Reading a Nanobody Interface on an Enterobacter DUF1311 Domain-Containing Protein

The surface that the binder covers is mostly helical, with a few loop residues at its edge. It mixes basic and acidic side chains with greasy and aromatic ones, so a good partner has to answer both charge and shape. The target is a DUF1311 domain-containing protein from Enterobacter, and the binder is a nanobody of 120 residues. Every structure and every binding effect described here is computed; none has been measured.

Target sequence: MKVIYQKIYTIIESRNVPDVAKNFELAQKSWLVSRENWCDVQGFMIGSPMYSVFRMDMNISRVDDLNDLLDQIQN
Starting binder sequence: EVQLVESGGGLVQPGGSLRLSCAASGFTFSDYTMAWFRQAPGKEREFVAESFDEVRTHYGASVVGRFTMSRDDSKNTVYLQMNSLRAEDTAVYYCAAADVWDSNFDDGYWGQGTLVTVSS

Here is the predicted structure of the unmutated complex.
Amino acid sequence: MKVIYQKIYTIIESRNVPDVAKNFELAQKSWLVSRENWCDVQGFMIGSPMYSVFRMDMNISRVDDLNDLLDQIQN
Amino acid sequence: EVQLVESGGGLVQPGGSLRLSCAASGFTFSDYTMAWFRQAPGKEREFVAESFDEVRTHYGASVVGRFTMSRDDSKNTVYLQMNSLRAEDTAVYYCAAADVWDSNFDDGYWGQGTLVTVSS
Repeated sequence: MKVIYQKIYTIIESRNVPDVAKNFELAQKSWLVSRENWCDVQGFMIGSPMYSVFRMDMNISRVDDLNDLLDQIQN
Repeated sequence: EVQLVESGGGLVQPGGSLRLSCAASGFTFSDYTMAWFRQAPGKEREFVAESFDEVRTHYGASVVGRFTMSRDDSKNTVYLQMNSLRAEDTAVYYCAAADVWDSNFDDGYWGQGTLVTVSS
């Protein structure tokens, strides 16, 4: 996740769009907090604290989204 | 160099309390999810508690309601307050750190552990 994020951030910076770079950083920071809160809700509702499994599922989905964005902006 | 140093382990009677500490150095503390794990003899390592930040804490089912984890980012330290201790809480307790990006402790840093013995 972090490596893909850094590649995207570098491309955004190279295009001299500092507001977009700031929003990308804030979006990722907010997503990390949302991941933890959602894992807490899922653990409560299912009645079993499978936080590492819930987290892994969310991480995989986010990596896919970040890769899709990277593919679209590299070309 | 990364260091995680646990302290506060010892011998305690059933129903007693004990407080563990873990002092961290060598990384930016706020970039890491901190956790406690334990391993009893002949058993697999068990998740005890984790702290993503000073607010967000998760607990293992076997300790919820009895143990309280906290972290002080200003002191690079995590704590585990263990109340209503039982014989089954006897284990080596490990402090661990994983990058908040994945919070995967298999790739993280680990302390050497502190022994907690709950016995009459």

Numbering runs sequentially along each chain. In the starting model, the binder's second loop (CDR2) lies over the target's V33, E36, N37, D40 and R55, while its third loop (CDR3) reaches K2, Y5, Q28 and R35. Each trial edits the parent sequence, meaning the best design so far.

The first trial makes three CDR3 edits, V100→W/W101→L/S103→Y. In the parent sequence, W101 packs against the target's M1, K2, Y5 and Q28, S103 hydrogen-bonds to R35 and rests on R55, and V100 offers a backbone hydrogen bond to R35. Can the loop take this reshuffle? The trio is predicted to weaken binding severely, and the parent sequence stays. The model finds no reliable placement, so no new contacts can be read. Two bulky aromatics may crowd the loop, but the edits cannot be separated.

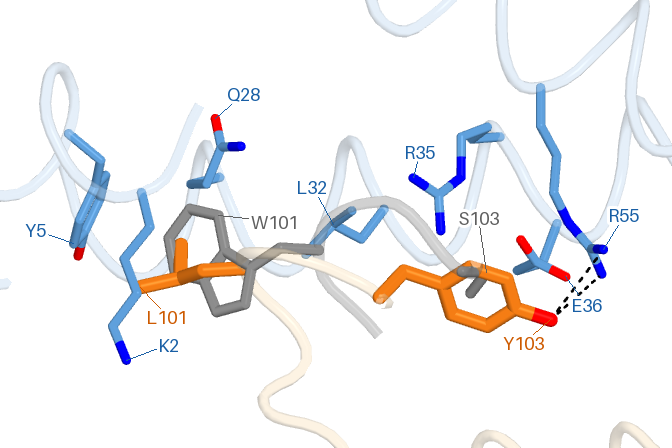
W101→L and S103→Y, with the old side chains gray, the new ones orange and the target's residues, including K2, Y5, R35 and R55, blue. Throughout, dashed lines are the polar contacts of just the one model drawn; the text follows the consensus of the predictions, so the two can differ.

The next trial has a single edit, F52→R in CDR2. The binder's F52 packs on the target's L32 and E36. Would a positive charge beside E36 serve better than an aromatic ring? The variant scores below the parent sequence, which is kept. No dependable pose emerges. A likely reason is that arginine gives up the greasy contact with L32 and also brings a positive charge near the target's R35.

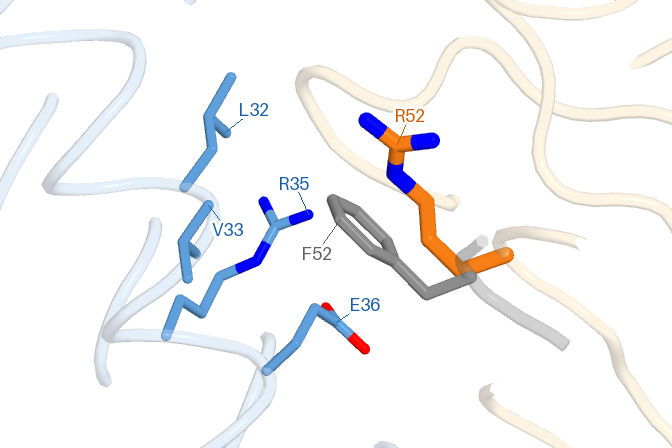
F52→R near the target's L32, V33, R35 and E36.

Now consider R56→N/D102→P. The binder's R56 packs on V33 and hydrogen-bonds to N37; D102 makes a backbone hydrogen bond to N59. What happens when both change? Predicted affinity falls steeply, so neither edit is carried forward. The model again offers no trustworthy contacts. Asparagine is shorter and uncharged, and proline cannot donate a backbone hydrogen bond, so either edit could plausibly hurt.

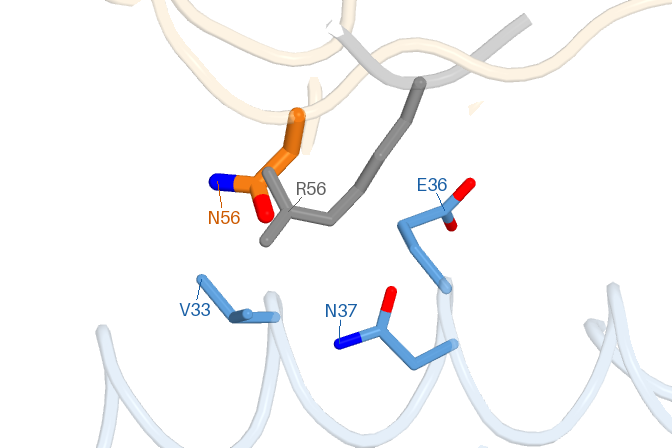
R56→N near the target's V33, E36 and N37.

H58→K/W101→M touches both loops. H58 packs on the target's D40 and Y51, and W101 covers M1, K2, Y5 and Q28. Is it wise to trade a large ring for a slimmer side chain while adding a positive charge? The pair is predicted to strengthen binding, and both edits join the parent sequence. K58 forms salt bridges with E36 and D40, despite lying near the like-charged R55. M101 keeps K2 and Y5, while D102 now reaches M1. Lysine's charge suits this acidic patch, though the two edits share the credit.

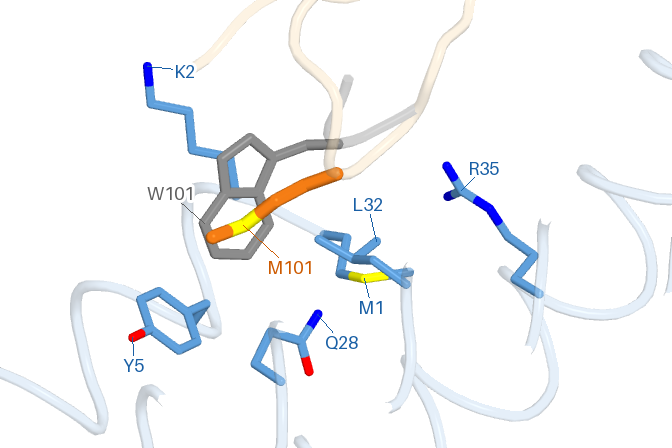
W101→M near the target's M1, K2, Y5, Q28, L32 and R35.

F52→Y/K58→H/N104→G partly retraces that step. F52 now packs on E36, K58 holds E36 and D40, and N104 has no steady contact. Does undoing the lysine cost anything here? Predicted affinity is about level with the parent sequence, which remains in place. Y52 packs on L32 and E36, H58 hydrogen-bonds to D40, and M101 moves onto L32. The new contacts may offset the lost salt bridges, so lysine's own value stays unproven.

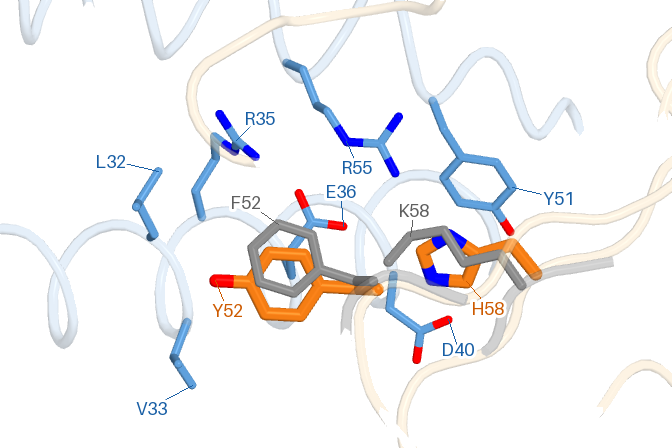
K58→H and F52→Y near the target's L32, V33, R35, E36, D40, Y51 and R55.

V100→Y/M101→I returns to the tip of CDR3. V100 touches R35 only through its backbone, while M101 packs on K2 and Y5. Could a tyrosine find new partners? It does, yet the pair is predicted to weaken binding, and the parent sequence stands. Y100 hydrogen-bonds to the target's Y5 and packs on E25, Q28 and K29, but the whole pose shifts. E50 loses its salt bridge with R55, and F47 leaves Y51. Local gains probably fail to repay those losses.

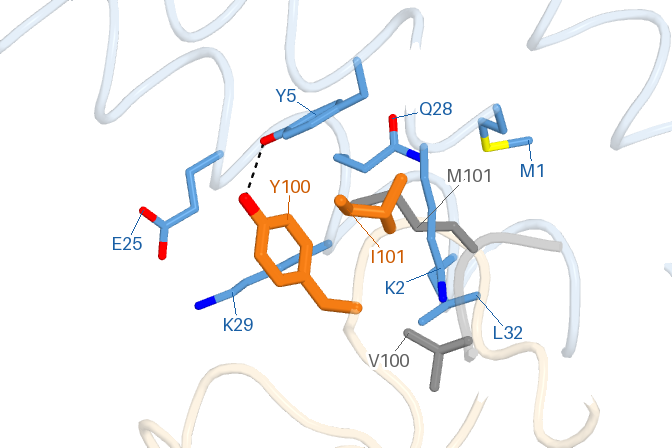
M101→I and V100→Y near the target's M1, K2, Y5, E25, Q28, K29 and L32.

In Y32→S/F52→L/D99→E, Y32 only grazes the target's K2, F52 packs on E36, and D99 both packs on K2 and pairs with its charge. Is a longer acid as good as a shorter one? This combination scores below the parent sequence and is dropped. E99 still packs on K2 but loses the salt bridge, which the binder's D31 picks up. L52 stays on E36, and R56 trades V33 for E36 and D40. The loss may reflect this rearrangement, with no single edit identifiable as the cause.

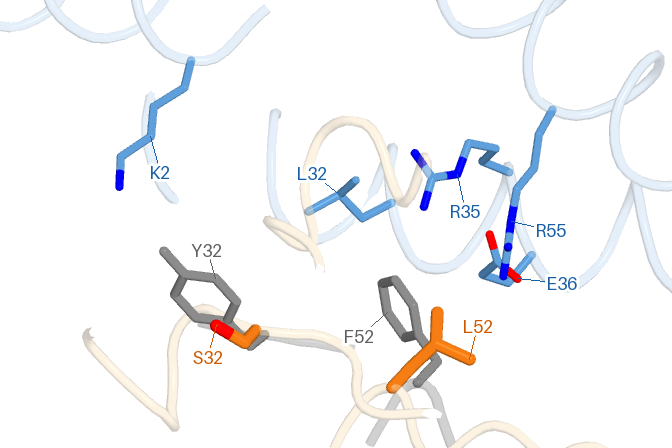
F52→L and Y32→S near the target's K2, L32, R35, E36 and R55.

F52→W/K58→Q/S103→R changes size and charge together. F52 packs on E36, K58 pairs with E36 and D40, and S103 hydrogen-bonds to R35 while resting on R55. Does a bigger ring compensate for a neutral residue at 58? The answer is a large predicted loss of affinity, and the parent sequence is unchanged. No clear pose is available. One plausible contributor is R103, which puts a positive charge where the target already shows R35 and R55.

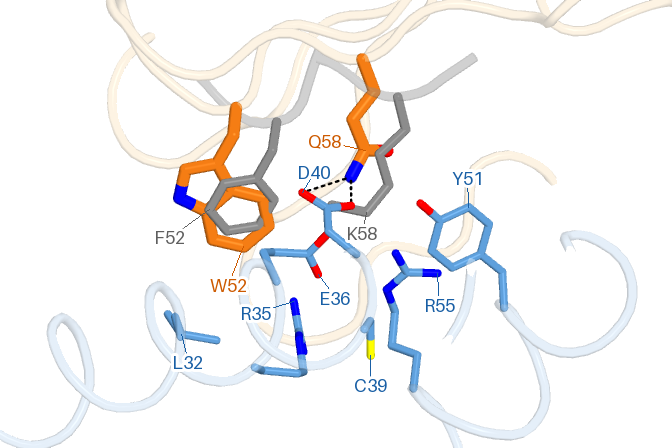
K58→Q and F52→W near the target's L32, R35, E36, C39, D40, Y51 and R55.

With Y59→I/D99→I/D102→S, two acids disappear from CDR3. D99 pairs with K2, D102 contacts M1 and N59, and Y59 lightly touches P49 and Y51. How much do those acids matter? Together the edits are predicted to weaken binding drastically, and none is kept. The interface cannot be modelled with confidence. Isoleucine cannot answer K2's positive charge, which may explain part of the drop.

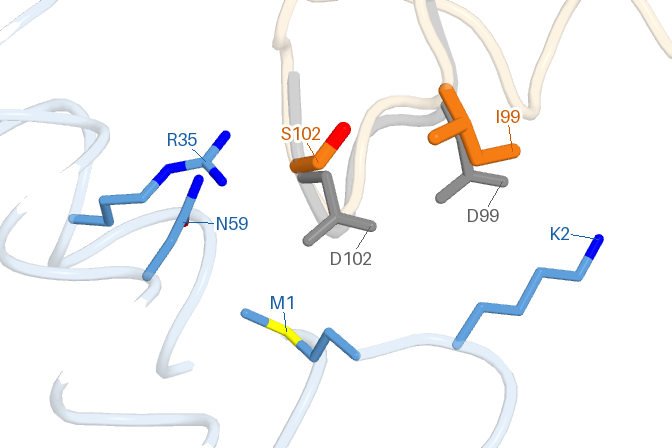
D102→S and D99→I near the target's M1, K2, R35 and N59.

V100→K/S103→A/N104→G makes three neighbouring edits. V100 meets R35 through its backbone, S103 hydrogen-bonds to R35 and packs on R55, and N104 lacks a steady partner. Is it safe to give up the serine's polar group? The set scores above the parent sequence and replaces it. K100 keeps the backbone hydrogen bond to R35, A103 packs on R55 and M56, and M101 adds L32. Small, nonpolar alanine suits M56, but the contacts do not show what K100's charge contributes.

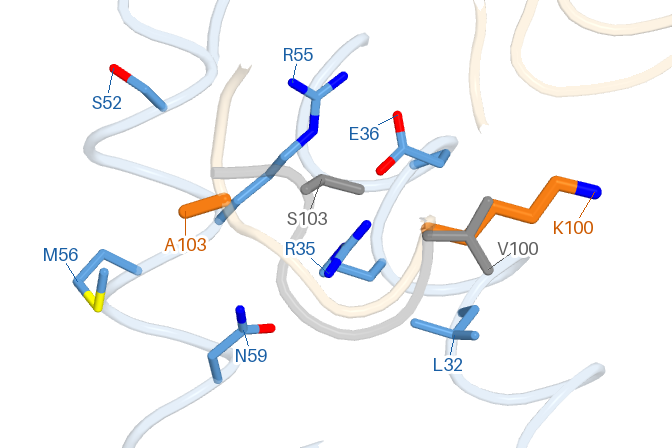
S103→A and V100→K near the target's L32, R35, E36, S52, R55, M56 and N59.

F52→P/D102→G puts two backbone-altering residues into the updated parent sequence. There, F52 packs on L32 and E36, and D102 makes a backbone hydrogen bond to R35. Will the loops hold their shape? Predicted affinity falls heavily, so F52 and D102 remain. No credible pose is found. Proline lacks the aromatic ring, and glycine adds flexibility; either could contribute.

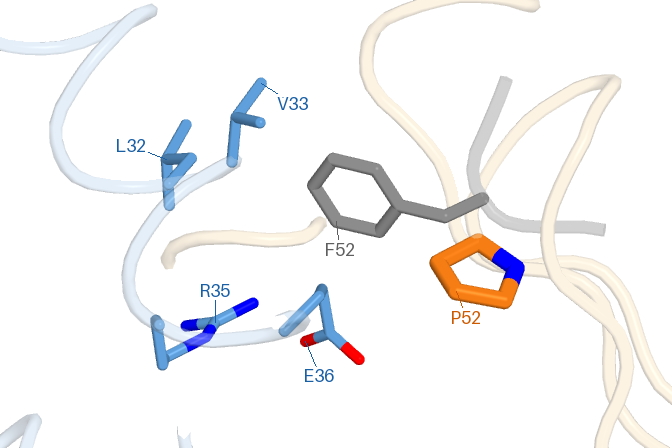
F52→P near the target's L32, V33, R35 and E36.

E50→Y/R56→P tests two more CDR2 positions. E50 pairs with the target's R55 but sits near the like-charged E36; R56 packs on V33 and hydrogen-bonds to N37. Might a neutral tyrosine ease the clash of charges? The pair is predicted to weaken binding and is not adopted. Y50 does hydrogen-bond to E36, but the salt bridge with R55 is gone, and P56 makes only slight contact with N37. Losing these polar links probably outweighs the new contact with E36.

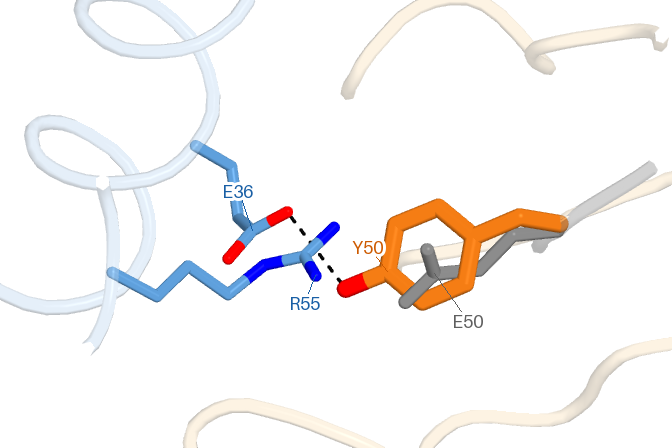
E50→Y near the target's E36 and R55.

F52→V/R56→V/K58→P replaces an aromatic and two positive side chains. F52 covers L32 and E36, R56 reaches V33 and N37, and K58 pairs with E36 and D40. Can a greasier, uncharged strip do the same work? It scores far below the parent sequence, which carries on unaltered. The pose is too uncertain to interpret. The acidic E36 and D40 likely miss their positive partners, though three edits are entangled.

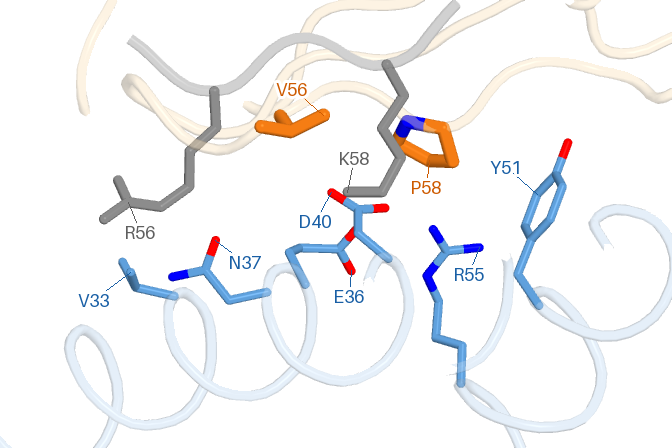
K58→P and R56→V near the target's V33, E36, N37, D40, Y51 and R55.

D106→N removes a negative charge from a CDR3 residue with no steady target contact. Does a charge away from the interface matter? Predicted affinity is essentially unchanged, and D106 is retained. N106 makes no steady contact either. Only A103's backbone hydrogen bond to R55 disappears, so position 106 probably has little direct role.

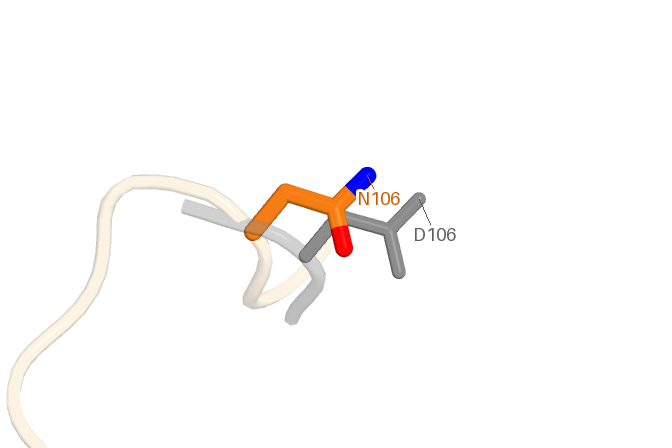
D106→N, with no target residue close enough to be drawn.

E50→I/F52→A/K100→Y strips an acid and an aromatic from CDR2. E50 pairs with R55, F52 packs on L32 and E36, and K100 uses its backbone to meet R35. What remains to hold this face? The triple edit is predicted to weaken binding severely, and the parent sequence survives. No firm contacts can be assigned. Isoleucine cannot pair with R55, and alanine offers much less surface than phenylalanine, so both losses may count.

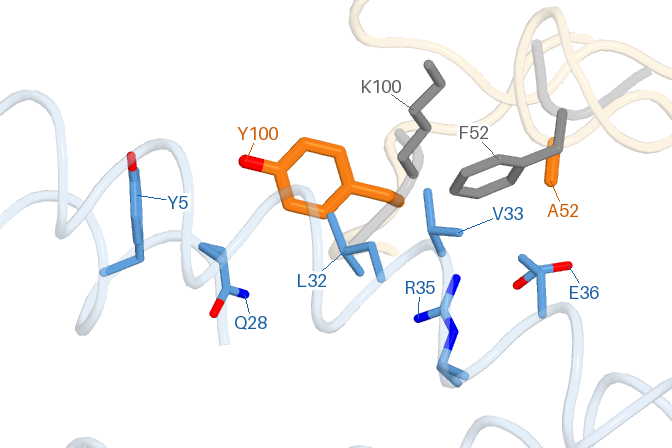
K100→Y and F52→A, laid onto the earlier design's pose, near the target's Y5, Q28, L32, V33, R35 and E36.

E50→D stands alone and keeps the charge while shortening the side chain. E50 pairs with R55 and lies near E36. Can so small an edit matter? It is predicted to strengthen binding, and D50 enters the parent sequence. The salt bridge to R55 persists, as does the like charge near E36. Around it, F52 adds V33, and K58 packs on E36 and C39. The shorter acid may let its neighbours settle more closely.

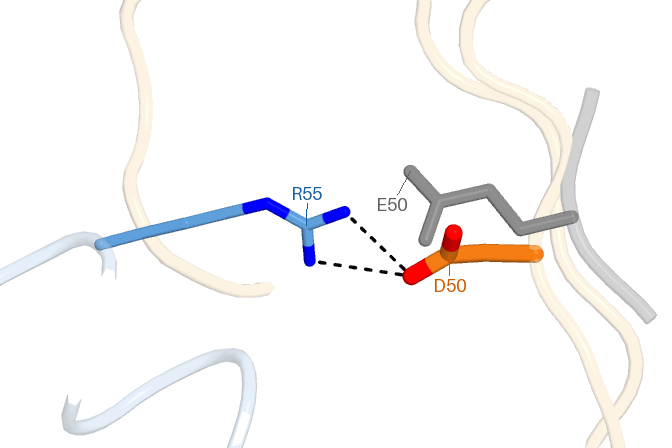
E50→D near the target's R55.

That variant is the overall best, and it scores far above the starting design. It carries E50→D, H58→K, V100→K, W101→M, S103→A and N104→G.

Final binder sequence: EVQLVESGGGLVQPGGSLRLSCAASGFTFSDYTMAWFRQAPGKEREFVADSFDEVRTKYGASVVGRFTMSRDDSKNTVYLQMNSLRAEDTAVYYCAAADKMDAGFDDGYWGQGTLVTVSS

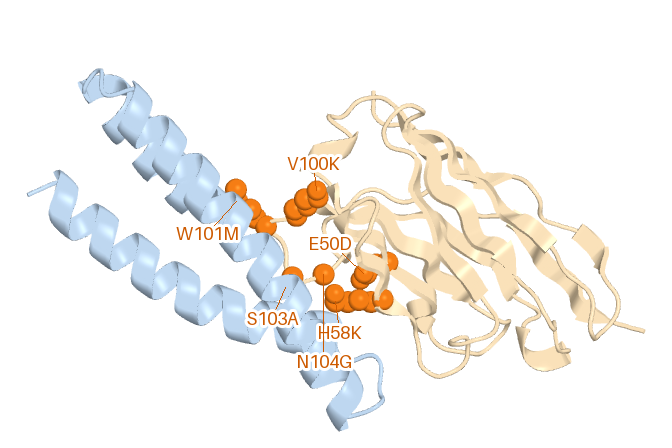
The whole final complex, with the target pale blue, the binder pale orange and the side chains that differ from the start shown as orange spheres.

What does this target want from a binder? The predictions favor an aromatic at 52, over L32, V33 and E36: phenylalanine is kept throughout, tyrosine appears in a trial that comes out level, and arginine alone does harm. They favor a short acid at 50 to pair with R55, the one gain traced to a single edit. Arginine at 56 serves V33 and N37, and every trial replacing it loses, always alongside other edits. Lysine at 58 suits E36 and D40, though histidine may be tolerated.

In CDR3, aspartate at 99 answers K2, and slim, flexible methionine at 101 fits K2, Y5 and L32. Aspartate at 102 is best left alone, since its replacements appear only in losing combinations. Position 103 seems to want something small beside R55 and M56; the trials with tyrosine or arginine there fare badly. Lysine at 100 belongs to a winning set, but its own share is unknown. The predictions advise against extra positive charge near R35 and R55, proline in these loops, and bulky aromatics at 100.